A phenylalanine on one of the target's helices is the most distinctive residue of this site, where hydrophobic side chains lie among asparagines, glutamines and charged residues. The target is a Sel1 repeat family protein from an unclassified Saccharibacter, possibly a single domain of it, and the binder is a nanobody of 112 residues. All structures and binding effects described here are computed, not measured.

Target sequence: MENHFMKRSFLTLPLVIALTTSAAISQSLPPDDHQNVASLQSAADQGNSDAQLKLGIMYFNGQEVPQNEAKAAEWFQKSADQGDENAQKALKALFR

Starting nanobody: EVQLVESGGGLVQAGGSLRLSCVASGITGDLNASAWYRQPPGNERDWVATIMRIFELYADSVKGRFTVSRDNAKNTLYLQMNSLEPEDTATYYCWDHRNRIWGQGTLVTVSS

This is the structural model for those sequences.
């Protein structure tokens, strides 16, 4: 007689929320939202410094992509080369 | 198991302030909840603020109004939100990059 109930691997309720796109209520429309990895990657490749910064932050935090500080530093460097102050701070944080 | 719990959300009038907390539980190591994100209704999750070692980084939309801080003794990440605007209405999440977990979220509603 075995339990049909296994509780050991209930995990990541927040992850399920991320997969469940609720029927959206269009309340506000931020003019420049680049958090989606695909759209951030495209804008960053085209030289948008804000997108480069945000993509670096995504790699640093491991959100949507595996954490990778080397990739983060690459994107921060490209953004910093364009004068982005957050990217300059981020590079200082990564280098000690 | 490790969990992040956000609190401090609620209904506030424009111009008001709220302080969000993100508390880590169930782990004894160096849990580093280090970032705040928010998801406005019907929109994608957007970066708000990050602590990188001793530096604080802020999205342009919140610079000068929000302050991120951490109390390592309490395993708590804070977000002080001042001069709130209706556009700040969202569910706020904290992120721990070491354990790769999100918090449950806390709703902030800013009414005009």
């Amino acid at each position: 007689m075995e339990n049909h109930f296994m509780k050991r691997s209930f995990l990541t309720l927040p992850l399920v929320i991320a997969l469940t796109t609720s029927a959206a209520i269009s309340q506000s429309l931020p003019p420049d939202d680049h958090q989606n990895v695909a759209s951030l990657q495209s804008a960053a490749d085209q030289g948008n410094s804000d997108a480069q910064l945000k993509l670096g932050i995504m790699y640093f935090n491991g959100q949507e992509v595996p954490q990778n500080e080397a990739k983060a530093a690459e994107w921060f460097q490209k953004s910093a080369d364009q004068g982005d102050e957050n990217a300059q701070k981020a590079l200082k944080a990564l280098f000690r | 198991e490790v969990q992040l719990v956000e609190s401090g959300g609620g209904l506030v009038q424009a111009g008001g302030s709220l302080r969000l907390s993100c508390v880590a539980s169930g782990i004894t190591g160096d849990l580093n909840a280090s970032a705040w994100y928010r998801q406005p209704p019907g929109n994608e999750r957007d970066w708000v603020a990050t602590i990188m070692r001793i530096f604080e980084l802020y999205a342009d939309s919140v610079k000068g109004r929000f302050t991120v801080s951490r109390d390592n003794a309490k395993n708590t990440l804070y977000l002080q939100m001042n001069s709130l605007e209706p556009e700040d209405t969202a569910t706020y999440y904290c992120w721990d990059h070491r354990n790769r977990i999100w918090g449950q979220g806390t709703l902030v509603t800013v009414s005009s």

Numbering is sequential along each chain and follows no antibody scheme. In the starting model, the binder's CDR2 residues Met52, Phe55 and Leu57 lie against the target's helical surface, which includes that phenylalanine, Phe60, and the stretch from Asn86 to Leu94. CDR3 and the framework meet the target around Asn61 and Gln63. Every change is made to the binder, and each trial builds on the running best.

## Trial 1: positions 52 and 53

The thing to know about phenylalanine in place of Met52, together with leucine in place of Arg53, is that the pair is predicted to weaken the interaction. In CDR2, Met52 rests on the target's Phe60, Phe76, Ala90, Ala93 and Leu94, while Arg53 only grazes Ala93. The variant has no reliable placement. A rigid ring may fit this patch poorly, but the two effects cannot be separated, and the starting design stays.

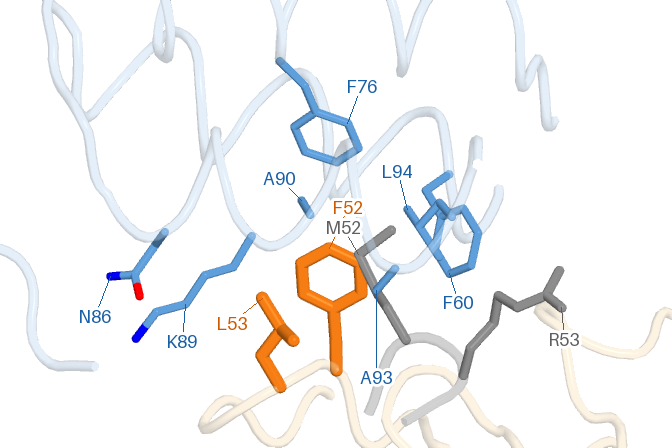
Phenylalanine in place of Met52 and leucine in place of Arg53 near target Phe60, Phe76 and Ala93, with old side chains gray, new ones orange and target residues blue. Here and below, any dashes link polar atoms that lie close in one sampled model; some don't hold up in repeat predictions, and the text doesn't count them.

## Trial 2: position 54

For the binder carrying aspartate in place of Ile54, predicted association is favored over the running best. Neither side chain at this CDR2 position keeps a contact with the target, so the contacts do not explain the gain. A polar residue may simply suit this part of the loop better. The change is carried forward.

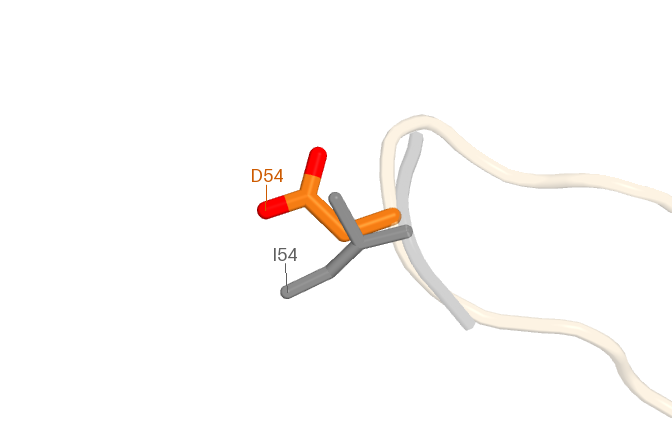
Aspartate in place of Ile54, with no target residue near enough to draw.

## Trial 3: position 52

Lysine in place of Met52 yields a much looser binder in the model, and is dropped. Methionine lies against the target's Phe60, Phe76, Ala90 and Ala93, whereas the lysine variant finds no dependable pose. Lysine is similarly long and flexible, so the likely cost is placing a charge on a nonpolar patch.

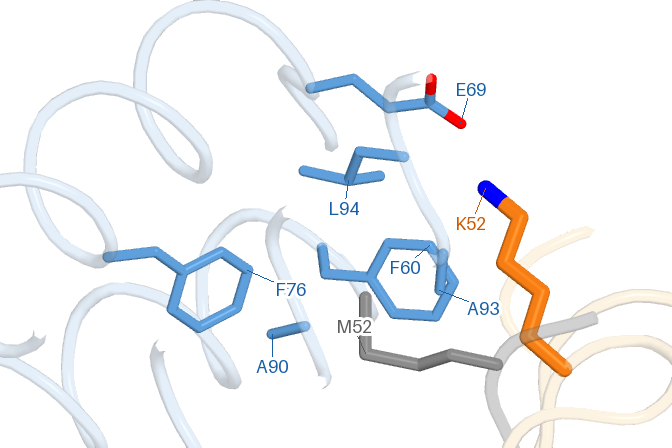
Lysine in place of Met52, overlaid on the earlier pose near target Phe60, Glu69, Phe76 and Ala93.

## Trial 4: positions 50 and 53

Valine in place of Thr50, combined with glutamate in place of Arg53, is predicted to weaken the interaction greatly, and neither is kept. Thr50 in CDR2 only brushes the target's Ile57 and Asn61, while Arg53 in the running best hydrogen-bonds to the backbone of target Ala93. The variant cannot be placed with confidence. Glutamate cannot donate such a bond, although the valine may also contribute.

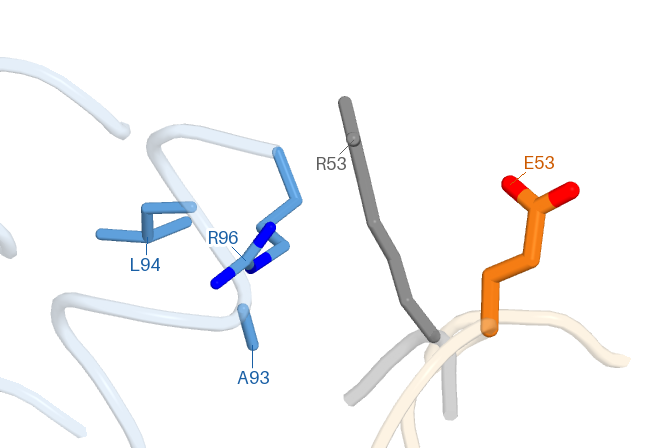
Glutamate in place of Arg53, overlaid on the earlier pose beside target Ala93, Leu94 and Arg96.

## Trial 5: position 57

With tryptophan in place of Leu57, computed association is strongly disfavored relative to the running best, which stands. The CDR2 leucine sits against the target's Asn86 and Ala90, and no convincing pose emerges with tryptophan. The double ring is probably too bulky to lie so close to the helix.

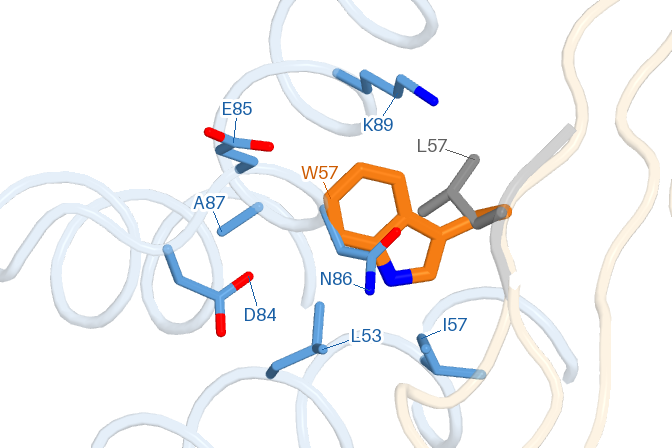
Tryptophan in place of Leu57, overlaid on the earlier pose near target Ile57, Asn86 and Lys89.

## Trial 6: position 53

Leucine in place of Arg53, applied alone, yields a far looser predicted binder and is discarded. Arginine's hydrogen bond to the backbone of target Ala93 is impossible for leucine, and the complex has no settled arrangement. A shorter, purely nonpolar side chain apparently offers nothing in exchange at this end of the helix.

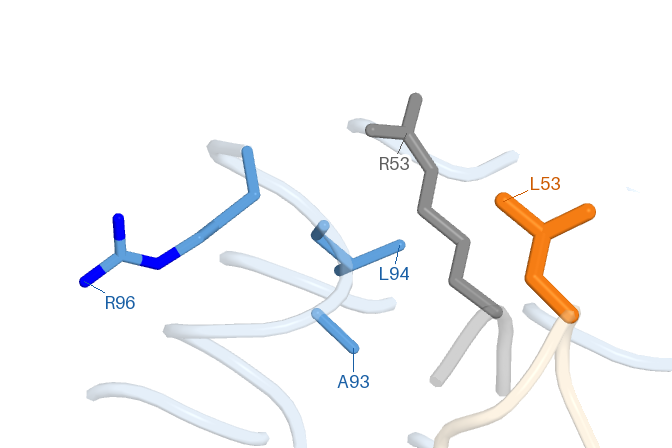
Leucine in place of Arg53, overlaid on the earlier pose beside target Ala93, Leu94 and Arg96.

## Trial 7: positions 52 and 100

The thing to know about tyrosine in place of Met52, with valine in place of Arg100, is that together they sharply weaken the modelled interaction. Tyrosine puts a large ring where methionine meets the target's hydrophobic patch. Valine cannot make the hydrogen bonds that Arg100, in CDR3, forms with the backbone of target Gly62 and Val65. Either could account for the lack of a reliable pose, and both are dropped.

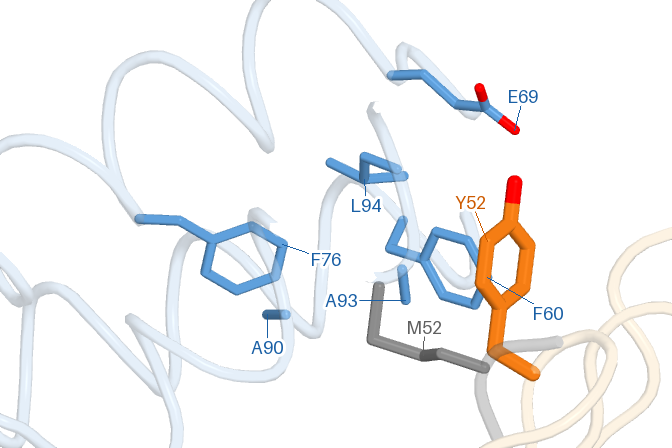
Tyrosine in place of Met52, overlaid on the earlier pose near target Phe60, Phe76 and Ala93.

## Trial 8: position 52

For the binder carrying asparagine in place of Met52, predicted association falls far below that of the running best. No trustworthy pose replaces methionine's fit against the target's Phe60, Phe76, Ala90 and Ala93. Asparagine is short and polar, and probably covers this surface poorly even though it carries no charge. Methionine stays.

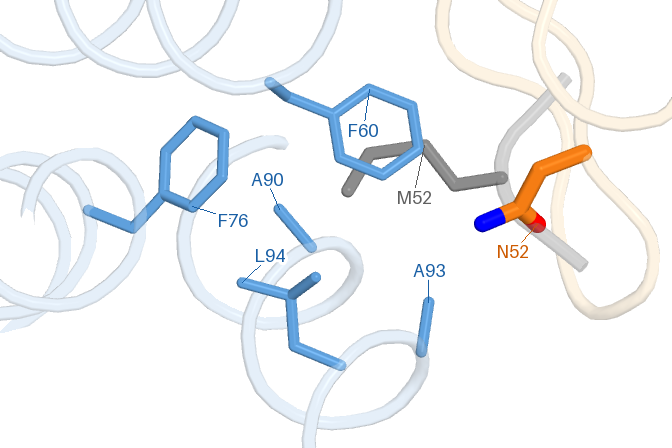
Asparagine in place of Met52, overlaid on the earlier pose near target Phe60, Phe76 and Ala90.

## Trial 9: position 53

Tyrosine in place of Arg53 yields a tighter binder in the model and becomes the running best. The hydrogen bond to target Ala93 gives way to packing against target Arg96. A ring can lie along an arginine side chain, and the change also removes a positive charge from beside it.

The pose shifts, so the gain may be spread across the interface. The binder's Ala33, in CDR1, now touches target Phe60, and its His97 bonds to that residue's backbone while ceasing to pack against target Asn61. The binder's Trp95 moves its hydrogen bond from the backbone of Asn61 to the side chain, and Met52 loses target Phe76.

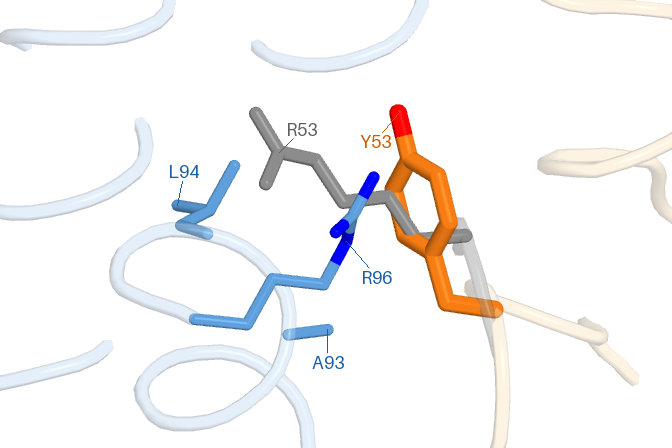
Tyrosine in place of Arg53 beside target Ala93, Leu94 and Arg96.

## Trial 10: position 55

Leucine in place of Phe55 is predicted to weaken the interaction severely, and is not kept. The CDR2 phenylalanine lies across the target's Lys89, Lys92 and Ala93, and the leucine variant has no reliable placement. Hydrophobicity alone seems insufficient here, perhaps because a branched side chain lies less well along the lysines.

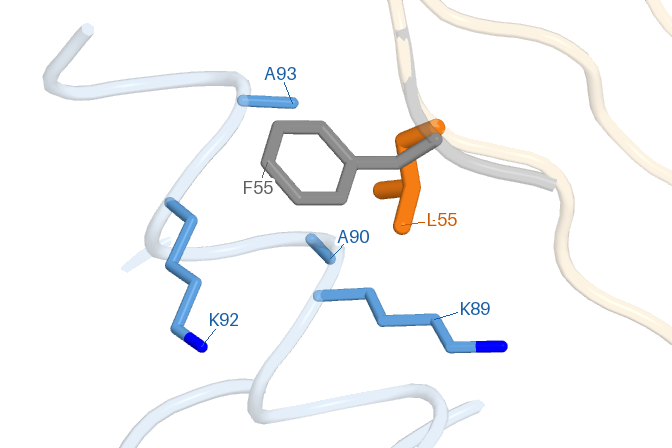
Leucine in place of Phe55, overlaid on the earlier pose near target Lys89, Lys92 and Ala93.

## Trial 11: position 95

With tyrosine in place of Trp95, computed association is about on par with the running best. Both CDR3 residues lean on target Asn61 and hydrogen-bond to it, tryptophan to its side chain and tyrosine to its backbone. An aromatic ring with a donor group appears to serve either way. Tryptophan is retained.

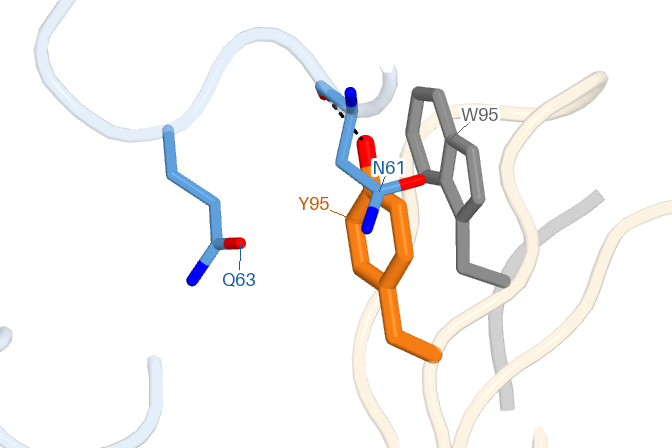
Tyrosine in place of Trp95 beside target Asn61 and Gln63.

## Trial 12: positions 55 and 58

Isoleucine in place of Phe55, applied with lysine in place of Tyr58, yields a looser predicted binder, and neither is kept. Isoleucine still meets the target's Lys89 and Ala93 but misses Lys92. Position 58, also in CDR2, keeps its bond to target Asn86, which is made through the binder's backbone.

Elsewhere, the binder's Met52 regains target Phe76, and Tyr53 reaches target Phe60 and bonds to Glu69. However, hydrogen bonds from the binder's Glu56 backbone to target Lys89 and from Trp95 to target Asn61 disappear, as does the packing of His97 on target Phe60. The loss cannot be assigned to either change alone.

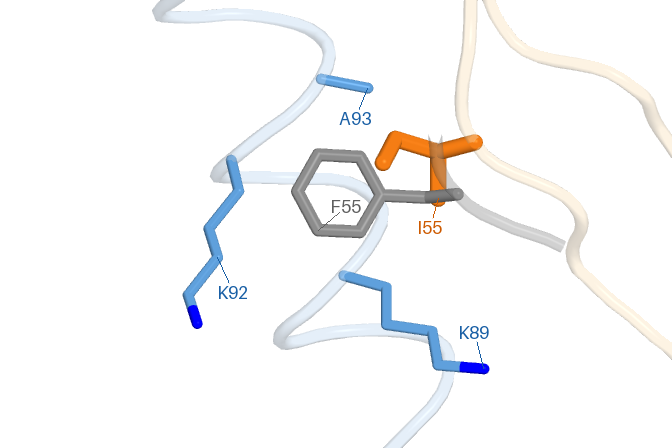
Isoleucine in place of Phe55 beside target Lys89, Lys92 and Ala93.

## Trial 13: position 57

The thing to know about tyrosine in place of Leu57 is that it weakens the modelled interaction. Leucine touches the target's Asn86, Lys89 and Ala90. The variant adopts a different pose, with tyrosine against the target's Gln35, Lys54 and Ile57 and hydrogen-bonded to Gln35. This suggests that the ring does not fit where leucine sits, and leucine stays.

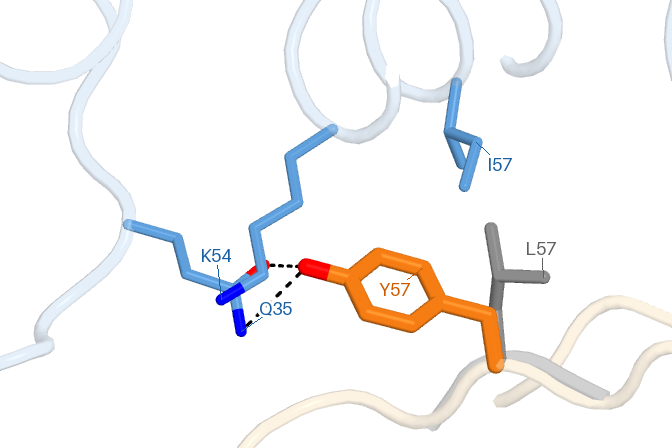
Tyrosine in place of Leu57 near target Gln35, Lys54 and Ile57, with the old binder overlaid on the new pose.

## Trial 14: position 52

For the binder carrying isoleucine in place of Met52, predicted association is heavily disfavored, and the running best is unchanged. Isoleucine keeps the target's Phe60 and Ala93 but loses Ala90 and Leu94. It is hydrophobic, yet shorter and branched near the backbone, so the patch appears to need methionine's reach and flexibility as well.

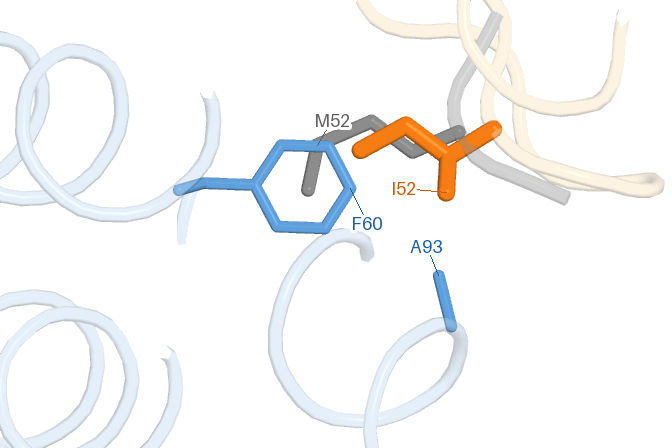
Isoleucine in place of Met52 near target Phe60 and Ala93, with the old binder overlaid on the new pose.

## Trial 15: position 53

Histidine in place of Tyr53 yields a looser binder in the model and is set aside. In a shifted pose, histidine still meets target Arg96 and adds Ala93, while the binder's framework Arg45 touches target Asp33. These added contacts do not explain the decline, though the smaller ring may cover Arg96 less well.

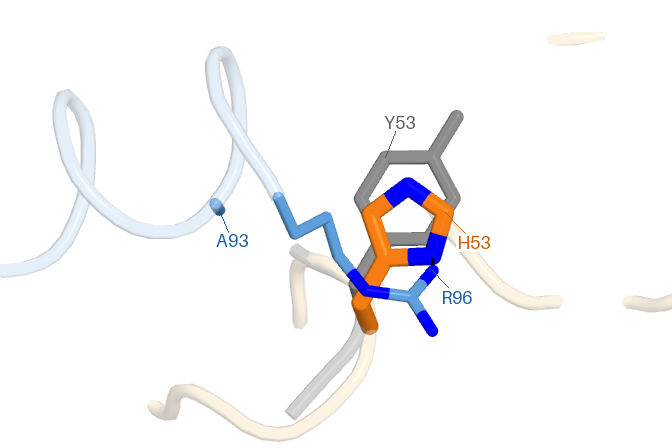
Histidine in place of Tyr53 near target Ala93 and Arg96, with the old binder overlaid on the new pose.

## Trial 16: position 55

Glutamine in place of Phe55 is predicted to strengthen the interaction, and is carried forward. It lies against the same target residues, Lys89, Lys92 and Ala93, and a shift in pose brings the binder's Tyr53 onto Ala93 too. Like phenylalanine, and unlike leucine or isoleucine, glutamine ends in a flat group. Its polarity may also suit the lysines, although no hydrogen bond to them appears.

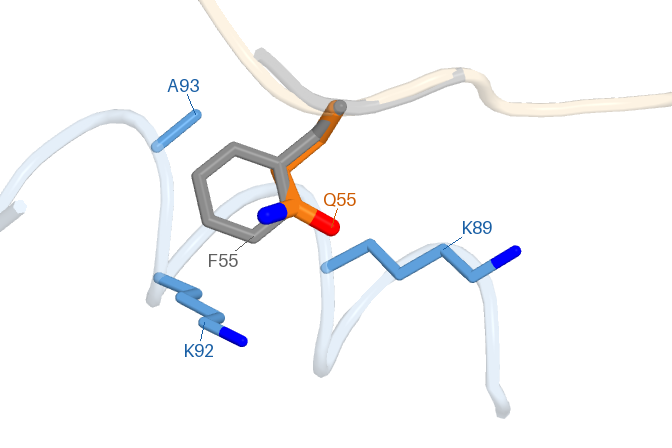
Glutamine in place of Phe55 near target Lys89, Lys92 and Ala93, with the old binder overlaid on the new pose.

## Trial 17: position 57

With phenylalanine in place of Leu57, computed association is strongly disfavored relative to the running best, which is retained. Leucine here rests on the target's Asn86 and Lys89, and the variant has no dependable pose. Tryptophan and tyrosine also fare poorly, which points to the bulk and rigidity of a ring as the shared problem.

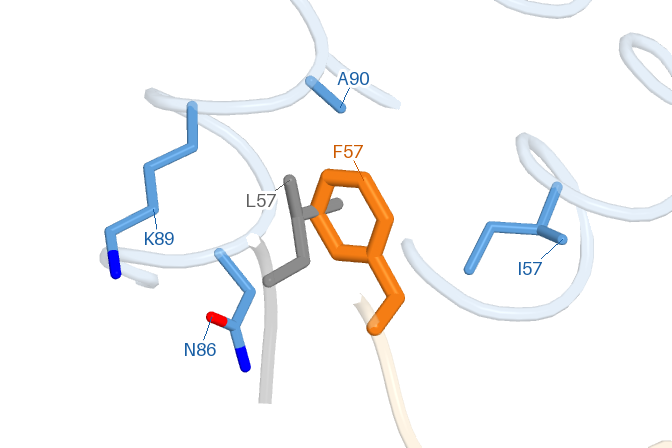
Phenylalanine in place of Leu57 near target Ile57, Asn86, Lys89 and Ala90.

## Trial 18: positions 56 and 97

Aspartate in place of Glu56, applied with threonine in place of His97, yields a tighter predicted binder, and both are kept. In CDR2, the backbone hydrogen bond from position 56 to target Lys89 fades to a marginal contact. In CDR3, threonine gives up histidine's bond to the backbone of target Phe60, but still packs on that residue, keeps a hydrogen bond to target Asn61 and now rests against it too.

As the pose shifts, the binder's Met52 regains target Phe76, Tyr53 bonds to target Glu69, and Leu57 leaves target Lys89. The smaller threonine may let the binder settle closer, but neither change is tested alone.

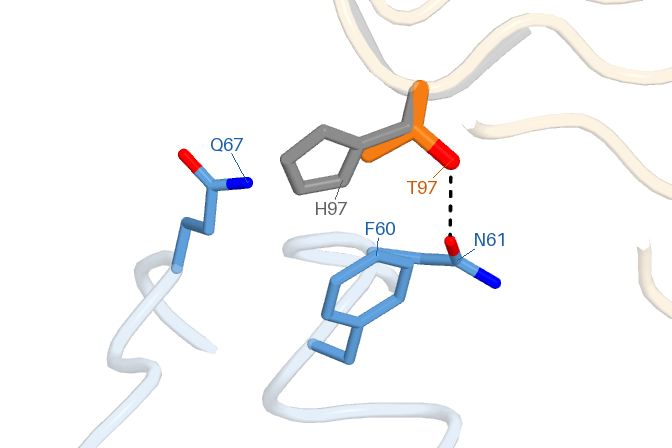
Threonine in place of His97 near target Phe60, Asn61 and Gln67, with the old binder overlaid on the new pose.

## The overall best

The best design comes from trial 18 and carries Tyr53, Asp54, Gln55, Asp56 and Thr97. It is predicted to bind far better than the starting nanobody, with a confidently modelled interface.

Final nanobody: EVQLVESGGGLVQAGGSLRLSCVASGITGDLNASAWYRQPPGNERDWVATIMYDQDLYADSVKGRFTVSRDNAKNTLYLQMNSLEPEDTATYYCWDTRNRIWGQGTLVTVSS

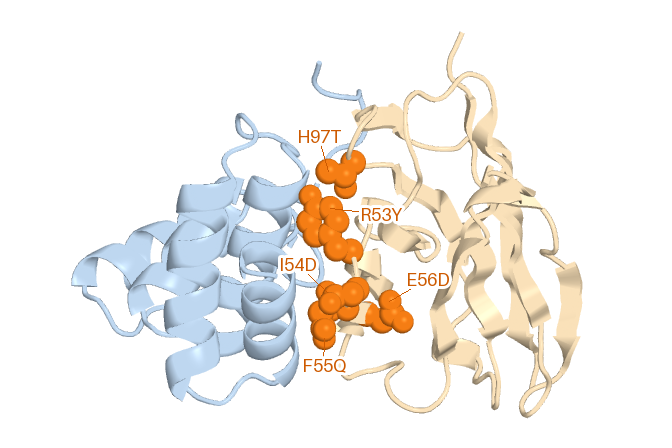
The whole final complex, with the target pale blue, the binder pale orange and side chains that differ from the start as orange spheres.

## What the target wants

The predictions favor a long, flexible, nonpolar side chain at binder position 52, where methionine covers the target's Phe60, Phe76, Ala90, Ala93 and Leu94. Around it they favor tyrosine at 53, reaching target Arg96 and Glu69, glutamine at 55 along target Lys89 and Lys92, and leucine at 57 against target Asn86. Aspartate is preferred to isoleucine at 54, despite making no steady contact.

At target Asn61, they favor an aromatic hydrogen-bond donor at binder position 95, either tryptophan or tyrosine. Threonine at 97 is supported only together with aspartate at 56. The binder's framework residues Tyr37 and Trp102 meet target Gln63, and its Trp47 meets target Leu53 and Ile57, but these positions are untested.

The predictions advise against lysine, asparagine or isoleucine at 52, leucine or histidine at 53, leucine at 55, and large aromatic rings at 57. Rings at 52, glutamate at 53 and isoleucine at 55 also look unfavorable, though each is tried only alongside another change.